Designing a minibinder for an Mrr domain protein

How can a small protein cover a hydrophobic helical surface while satisfying the charged side chains and exposed backbone beside it? That is the problem posed by this site on a restriction endonuclease type IV Mrr domain-containing protein from Thermoproteaceae.

Target sequence: MGARFERFVLDLLPAIGLIPKATRFKVYREGVEVGEVDIVAVDEKGETYAIEVKAGRVDISGIRQAYTNAKILGARPMVIARGYADEGARQLARELGVEVILLPDYFFLSIDDLYVAFTNALARFVTAVVSVYTNLSENEIEAIRECKDMQCIAKKSIARLYSKGSPKRLKTWRLYY

Starting binder, 74 residues: MTKEEILKKFREDFLEILKTQKTYTGLVIKTNNALVELSQIYKDSGASPEEIIELINEMVDIAIELLYEAAKNN

Computed backbone of the complex, before any changes:
């Protein structure tokens, strides 16, 4: 349970463009330790995230903790969890600007098949996004599509998002209609 | 919700994600969360693991189609 969950989280972050910089990072106020952040990571624009990882559903207390730790660090708050414990947690996350990444609850019903299937589907989507943003060749797209796990996707896609020497800025686009 | 209703909602949600998300990270996070939440709805309505896998792939097919259509208009 824990090892598979931790592996998925570690693979997920780079695939979405968040490069981990520290784990179990101590948070201080006036020289006194007041907390600990599970993961500190940086996105493609150079923004820092303070990330809390919950093996289950996140409640209001978890949202507040993520917000407070991020505020002290001057980072953006983020939680990775298998859902919200209630609508109060969802609403508080929205109001405080806590970014939440959801993991499927059903990962543990038919764990190997569902994990692989979800990972493959997400990999297909990530491949498409990277190809649009970095103008990948068809050979490069096919190489990413053949990935069997999120680590492979992250390795192949991160280099294109973060050019040798500095991260690339992604274009934004708007739907024309 | 039926499968068709979920796919229709996903298409609508993904169009809004494309409209509002300006970074790679934001786009991927919001899309992941839509896939998770809508597939959970399908599971809660009694869908089998195989049906959940099929739905996820169909939602991703829609997302990829819409992404490339939006990119062509850039």
């Amino acid at each position: 349970m824990g090892a598979r969950f931790e592996r998925f989280v570690l693979d997920l972050l780079p695939a979405i463009g968040l490069i981990p910089k520290a784990t179990r990072f101590k948070v201080y106020r006036e020289g006194v330790e007041v907390g600990e952040v599970d993961i500190v990571a940086v996105d493609e624009k150079g923004e820092t995230y303070a990330i809390e990882v919950k093996a289950g559903r996140v409640d209001i207390s978890g949202i507040r903790q993520a917000y407070t730790n991020a505020k002290i660090l001057g980072a953006r708050p983020m939680v990775i969890a298998r859902g919200y414990a209630d609508e109060g947690a969802r609403q508080l996350a929205r109001e405080l600007g806590v970014e939440v990444i959801l993991l499927p609850d059903y990962f543990f019903l038919s764990i190997d098949d569902l994990y692989v299937a979800f990972t493959n589907a997400l990999a297909r989507f990530v491949t498409a996004v990277v190809s649009v943003y970095t103008n990948l060749s068809e050979n490069e797209i096919e190489a990413i599509r053949e990935c069997k796990d999120m680590q492979c996707i992250a390795k192949k896609s991160i280099a294109r998002l973060y050019s040798k020497g500095s991260p690339k800025r992604l274009k934004t686009w708007r739907l024309y209609y | 919700m039926t499968k068709e209703e979920i796919l229709k909602k996903f298409r609508e949600d993904f169009l809004e994600i494309l409209k509002t998300q300006k970074t790679y990270t934001g786009l991927v996070i919001k899309t992941n969360n839509a896939l998770v939440e809508l597939s959970q709805i399908y599971k809660d309505s009694g869908a089998s693991p195989e049906e959940i896998i099929e739905l996820i792939n169909e939602m991703v097919d829609i997302a990829i189609e819409l992404l490339y259509e939006a990119a062509k208009n850039n």

All structures and binding effects here are computed predictions, not laboratory measurements. Each trial makes substitutions in the template, the best binder so far. Substituted residues are always the binder's, and the residues they contact are the target's.

Q: Trial 1 combines L27Y, S39F and K43L. Leu27 rests on target Phe125 and Val129, while Ser39 and Lys43 meet Tyr106, the serine with a hydrogen bond. Is this predicted to mature affinity?

A: No, predicted affinity erodes sharply, and the template stays. No reliable binding arrangement emerges. The larger rings may crowd the interface, but no single substitution can be blamed.

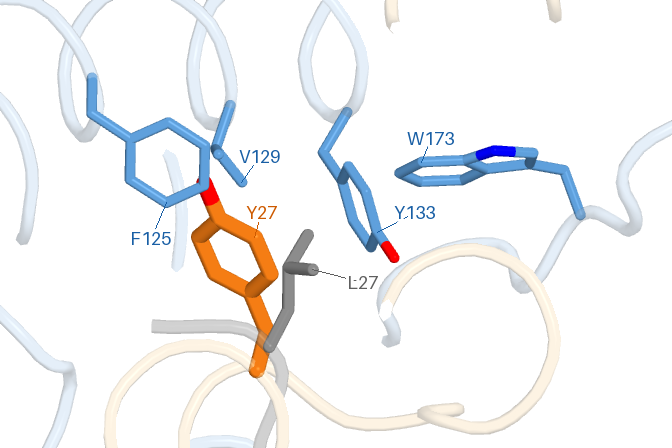
L27Y, overlaid on the template's pose near target Phe125 and Val129, with the old side chain gray, the new one orange and target residues blue. Each close-up shows one of several predicted models, with close polar atoms joined by dashes; the discussion ignores those that don't recur across predictions.

Q: Trial 2 pairs I29T with Y68K. Ile29 touches target Ile16, Glu99 and Ile101; Tyr68 touches Ala128 and Val132 and hydrogen-bonds to Ser131. What is the predicted impact on binding strength?

A: Predicted strength is about the same, so neither is kept. Thr29 retains only Glu99, and Lys68 has no stable partner. New polar contacts from binder Gln40 and Lys43 to target Asp105 may compensate.

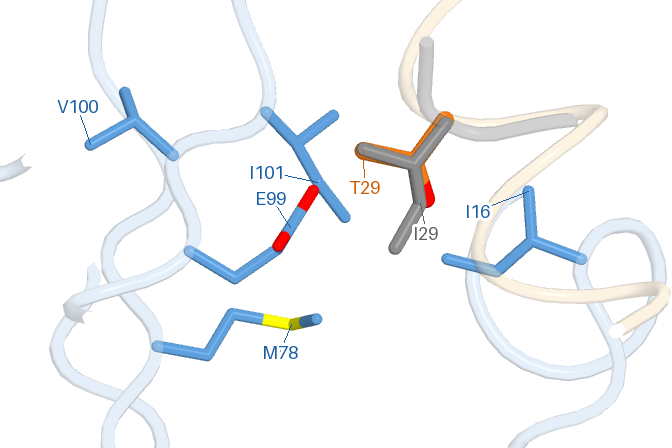
I29T near target Ile16, Glu99 and Ile101.

Q: Trial 3 makes N33F and Y68W. Asn33 hydrogen-bonds to the backbone of target Val100 and Leu102, and Tyr68 to Ser131. Would this hurt the modelled grip?

A: Yes, predicted binding weakens greatly, and both are dropped. The binder's placement becomes uncertain. A phenylalanine side chain cannot bond to the strand as asparagine does, a plausible cause, though tryptophan may contribute.

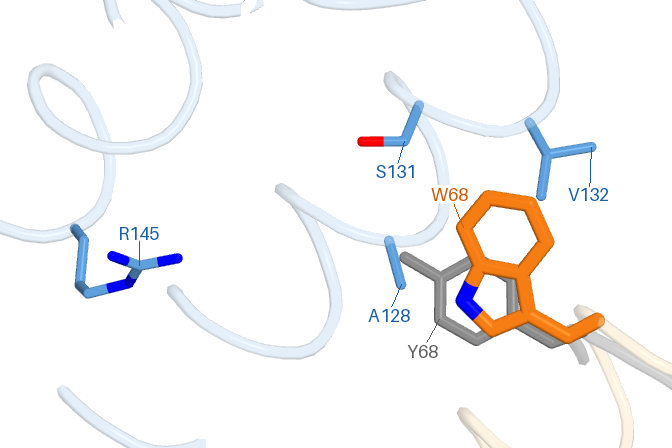
Y68W near target Ala128, Ser131 and Val132.

Q: Trial 4 combines F14Y, Y24I and N33M. Phe14 touches target Phe125, Tyr24 lies against Ile16, Val129 and their neighbors, and Asn33 bonds to the strand backbone. Should we expect affinity to mature?

A: No, computed affinity falls steeply, and the template stands. With no dependable complex to inspect, losing the Asn33 bonds or the Tyr24 ring is only a possible explanation.

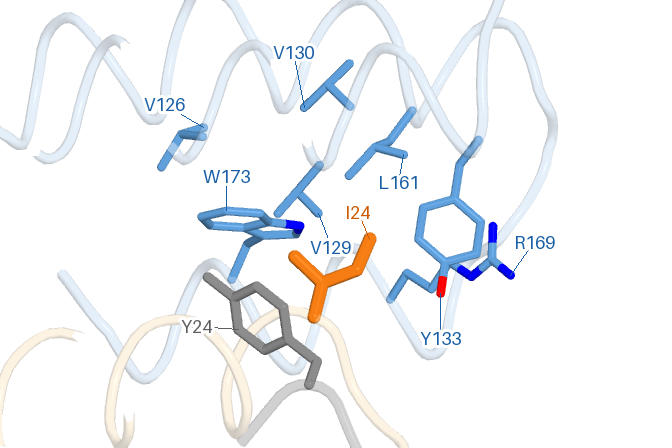
Y24I near target Val129, Val130 and Leu161.

Q: Trial 5 makes K30Y and E37F. Lys30 forms a salt bridge with target Glu99, and Glu37 with Arg90. How does computed binding strength respond?

A: It decreases greatly in the prediction, and neither is kept. The binder finds no convincing position, perhaps because neutral rings cannot replace the charge pairs.

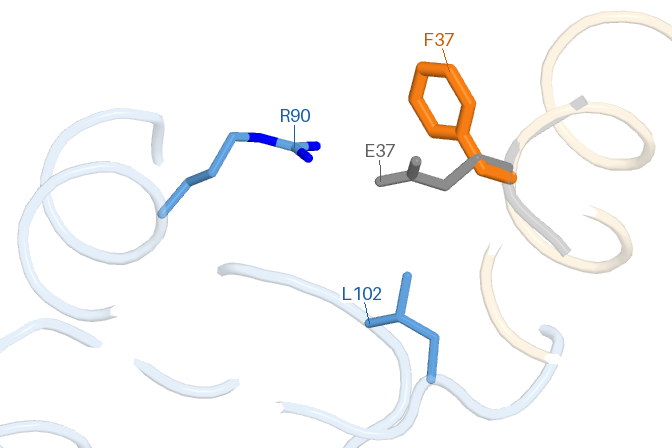
E37F, overlaid on the template's pose near target Arg90 and Leu102.

Q: Trial 6 pairs K22G with N57Y. Loop residue Lys22 grazes target Lys171, and Asn57 hydrogen-bonds to Arg124. Would the predicted grip suffer?

A: Yes, binding is predicted to weaken, so the template stays. The bound geometry is unreliable; disturbed bonding to Arg124 or a floppier loop could be responsible.

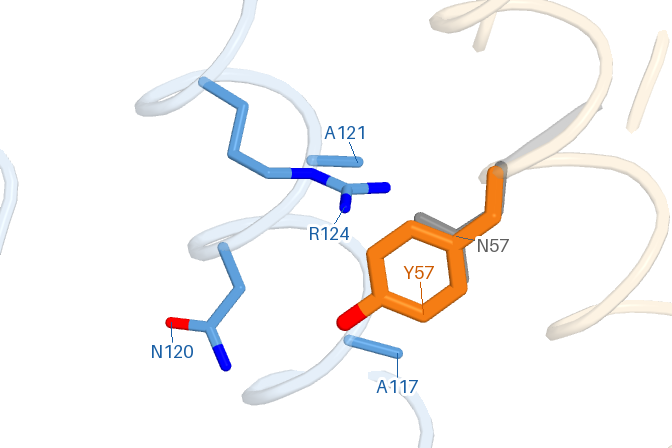
N57Y near target Ala121 and Arg124.

Q: Trial 7 makes L67Y and N74S. Leu67 touches target Ala128, Val129, Val132 and Trp173, while terminal Asn74 brushes Trp173 and Tyr176. Does modelled affinity mature?

A: No, predicted affinity stays roughly flat, and neither is kept. Tyr67 holds the same helix contacts without Trp173, and Ser74 only grazes Lys171. Largely preserved packing may explain the tolerance.

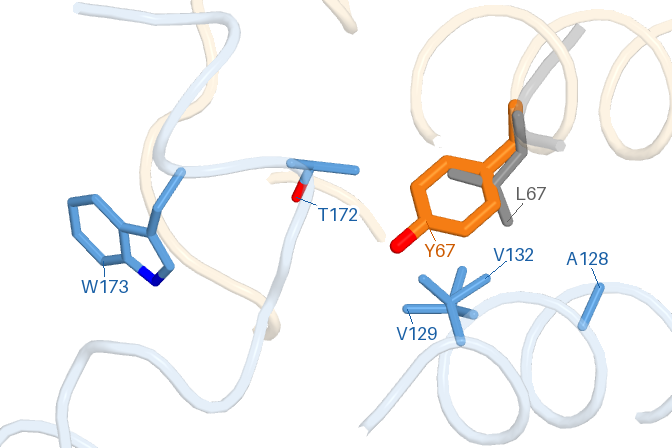
L67Y near target Ala128, Val129 and Val132.

Q: Trial 8 pairs Y24F with Y68K. Besides packing, Tyr24 hydrogen-bonds to the target Ala15 backbone and Tyr68 to Ser131. What happens to predicted binding strength?

A: It is essentially unaffected in the model, and the template stays. Phe24 loses the Ala15 bond but adds Val126 and Ile158 contacts, while Lys68 disengages. The ring at binder position 24 may matter more than its hydroxyl.

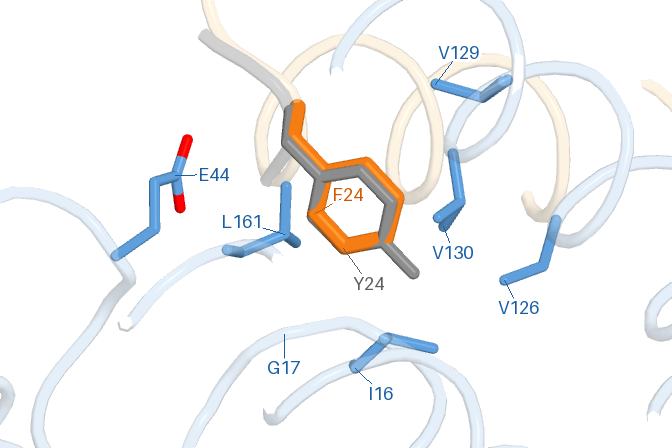
Y24F near target Ile16, Val126 and Val129.

Q: Trial 9 makes T25R and P49T. Thr25 touches target Leu18 and hydrogen-bonds to Glu44 and the Ile16 backbone; Pro49 rests on Leu114. Would this hurt the computed grip?

A: No, predicted binding improves, and this variant becomes the template. Arg25 keeps the Ile16 bond and forms salt bridges with Asp43 and Glu44, while Thr49 still meets Leu114. Charge pairing is a likely reason, although neither substitution is tested alone.

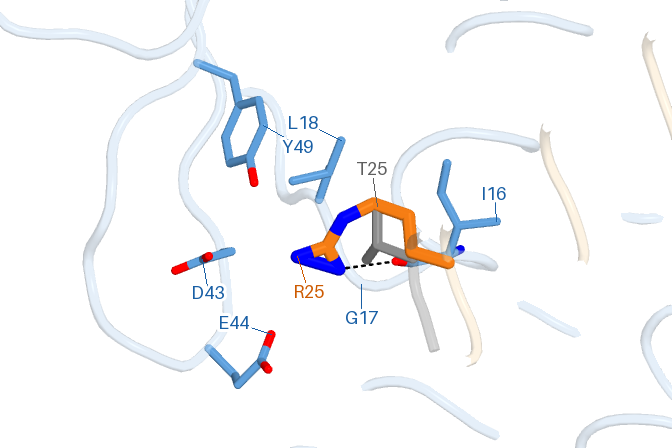
T25R near target Ile16, Asp43 and Glu44.

Q: Trial 10 combines F14M and Q40N. Phe14 touches target Phe125; Gln40 touches Pro104 and bonds to the Asp105 backbone. Is this expected to mature affinity?

A: Yes, predicted affinity matures, and both join the template. Met14 still meets Phe125, and the shorter Asn40 keeps the backbone bond without touching Pro104. These similar contacts do not explain the gain.

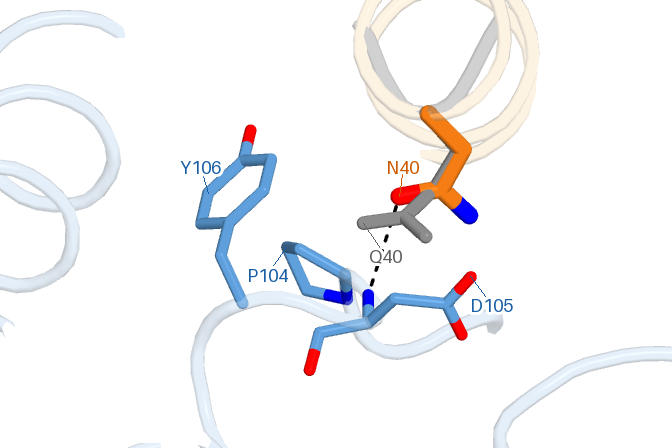
Q40N near target Pro104, Asp105 and Tyr106.

Q: Trial 11 makes R25G and N57T. Arg25 now pairs with target Glu44 and hydrogen-bonds to Ile16, Gly17 and Tyr49; Asn57 bonds to Arg124. What is the expected effect on binding strength?

A: Predicted strength decreases sharply, and both are discarded. Gly25 scarcely reaches Ile16, and Thr57 only brushes Arg124. Losing polar anchors on both helices probably accounts for the drop.

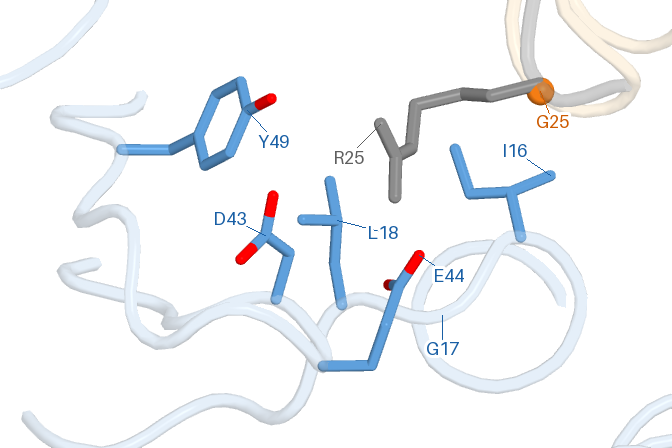
R25G near target Ile16, Glu44 and Tyr49.

Q: Trial 12 pairs T23S with I29T. Thr23 grazes target Tyr133, and Ile29 lies against Ile16, Glu99 and Ile101. Would the modelled grip loosen?

A: Yes, predicted binding weakens greatly, so the template stays. Thr29 touches Ile101 and hydrogen-bonds to Glu99, but binder Lys30 loses its Glu99 salt bridge and Arg25 its Ile16 bond. Since I29T is tolerated in trial 2, the accompanying substitution or the changed template may make the difference.

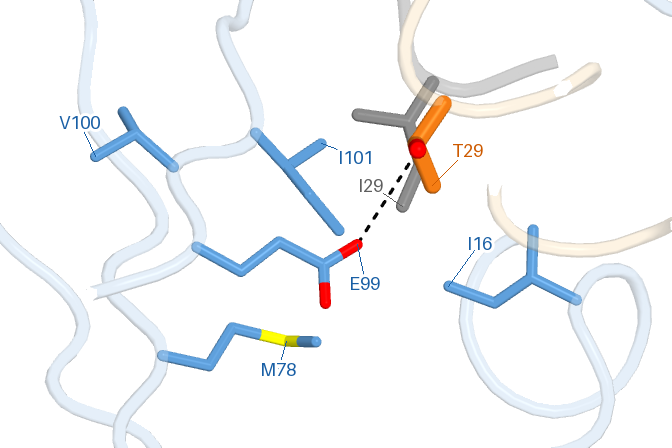
I29T near target Ile16, Glu99 and Ile101.

Q: Trial 13 makes K22I and N74H. Lys22 has no stable partner, and Asn74 skims target Lys171. Would this count as affinity maturation in the model?

A: No, computed affinity stays about level, and neither is kept. Ile22 just reaches Tyr176, and His74 makes no lasting contact, so both positions appear peripheral.

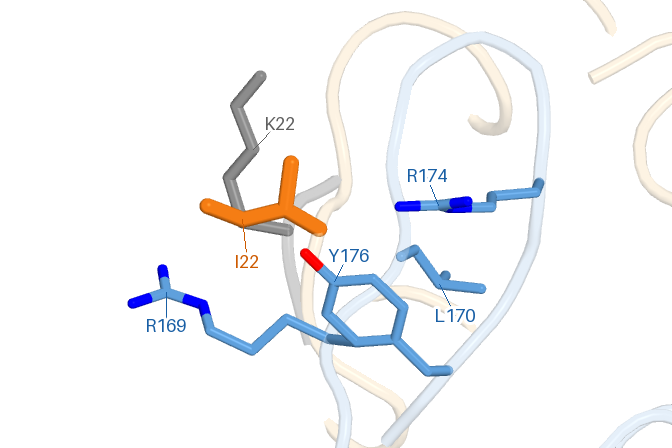
K22I near target Arg174 and Tyr176.

Q: Trial 14 combines K22Q, I52V and V60F. Lys22 lacks a stable partner, Ile52 touches target Leu114, and Val60 touches Ala121 and Arg124. How is predicted binding strength affected?

A: Predicted strength increases, and all three enter the template. Phe60 lies against Ala121, Leu122 and Phe125, Val52 meets Tyr106 and Leu114, and Gln22 remains free. Fuller hydrophobic coverage may explain the gain, but the credit cannot be divided.

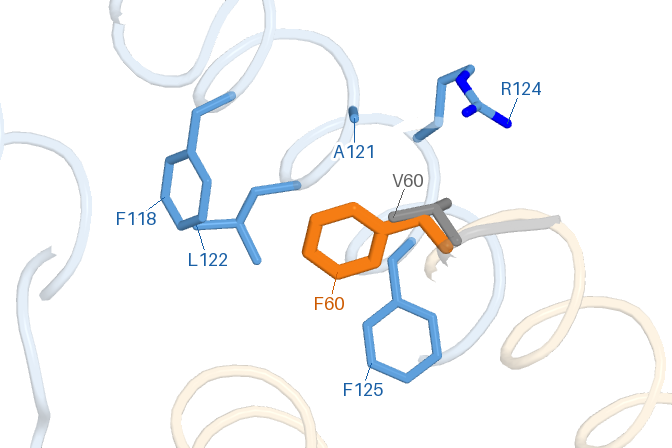
V60F near target Ala121, Leu122 and Phe125.

Q: Trial 15 makes S39W and I64Y. Ser39 hydrogen-bonds to target Tyr106, and Ile64 sits against Arg124, Phe125 and Ala128. Would this hurt the predicted grip?

A: Yes, modelled binding weakens severely, and the template stands. No trustworthy complex emerges. As in trial 1, a large ring replacing Ser39 may not fit, though neither trial isolates it.

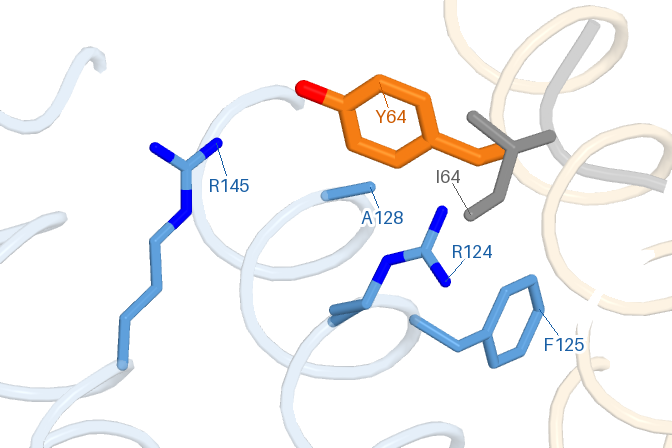
I64Y near target Arg124, Phe125 and Ala128.

Q: Trial 16 pairs N40K with I56Q. Asn40 bonds to the target Asp105 backbone, and Ile56 touches Tyr106 and Phe118. Is affinity predicted to mature?

A: No, computed affinity erodes badly, and both are dropped. Lys40 pairs with Asp105 but approaches the target's positive Arg57. Gln56 leaves Phe118 and bonds to Tyr106, which loses contact with binder Ser39. Repulsion and a polar group in a hydrophobic patch may both contribute.

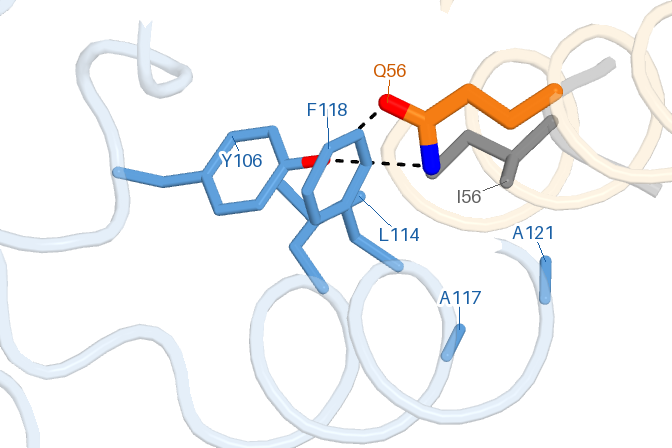
I56Q near target Tyr106 and Phe118.

Q: Trial 17 makes I56W and L67Y. Ile56 meets target Tyr106 and Phe118; Leu67 meets Ala128, Val129, Val132 and Tyr133. What is the impact on modelled binding strength?

A: Predicted strength decreases greatly, and neither is kept. Trp56 adds Pro104, Leu114 and Ala117 contacts, and Tyr67 bonds to the Val129 backbone, but binder Met14 leaves target Phe125 and binder Tyr24 switches backbone partners. Since L67Y is tolerated in trial 7, tryptophan's bulk is the likelier cause.

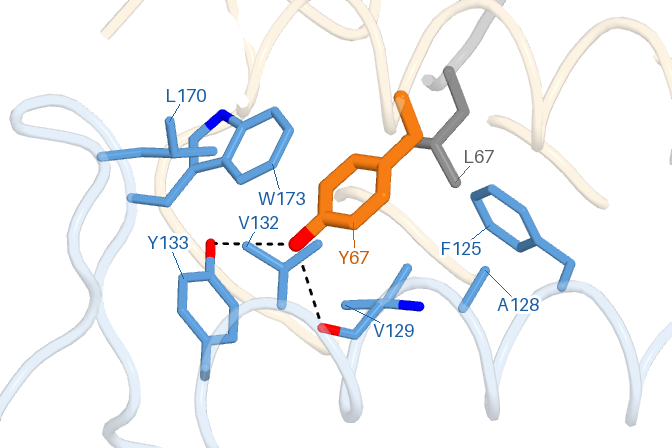
L67Y near target Val129, Val132 and Trp173.

The best design overall comes from trial 14 and carries F14M, K22Q, T25R, Q40N, P49T, I52V and V60F. It is predicted to bind far better than the starting binder.

Final sequence: MTKEEILKKFREDMLEILKTQQTYRGLVIKTNNALVELSNIYKDSGASTEEVIELINEMFDIAIELLYEAAKNN

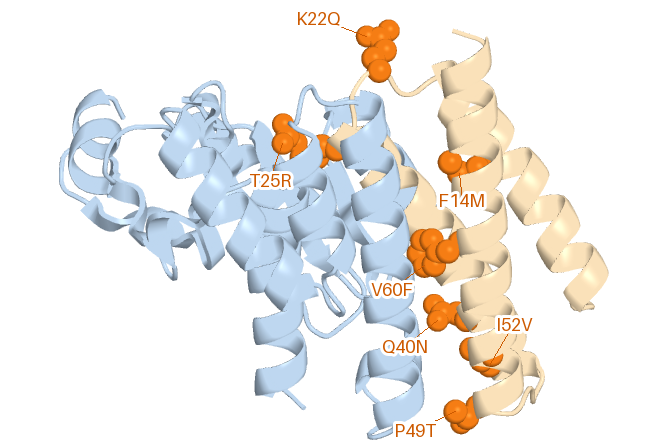
The final complex, with the target pale blue, the binder pale orange and side chains that differ from the start as orange spheres.

The predictions favor a hydrophobic center with polar anchors around it. Binder Val36, Ile56, Phe60, Ile64 and Leu67, helped by Met14, cover the target helix from Phe118 to Tyr133, while an aromatic ring at binder position 24 spans target Ile16 and Val129. Around them, the favored binder has Arg25 by the acidic loop at target Asp43 and Glu44, Asn33 and Asn40 bonding to exposed backbone, Glu37 facing target Arg90, Asn57 facing target Arg124, and a small Ser39 beside target Tyr106.

The predictions disfavor variants that replace these polar anchors with rings or shorten them out of reach, and those with a polar or very bulky residue at binder position 56. Positions 68 and 74 appear more forgiving. Because every trial changes several residues, each single-position preference remains an inference.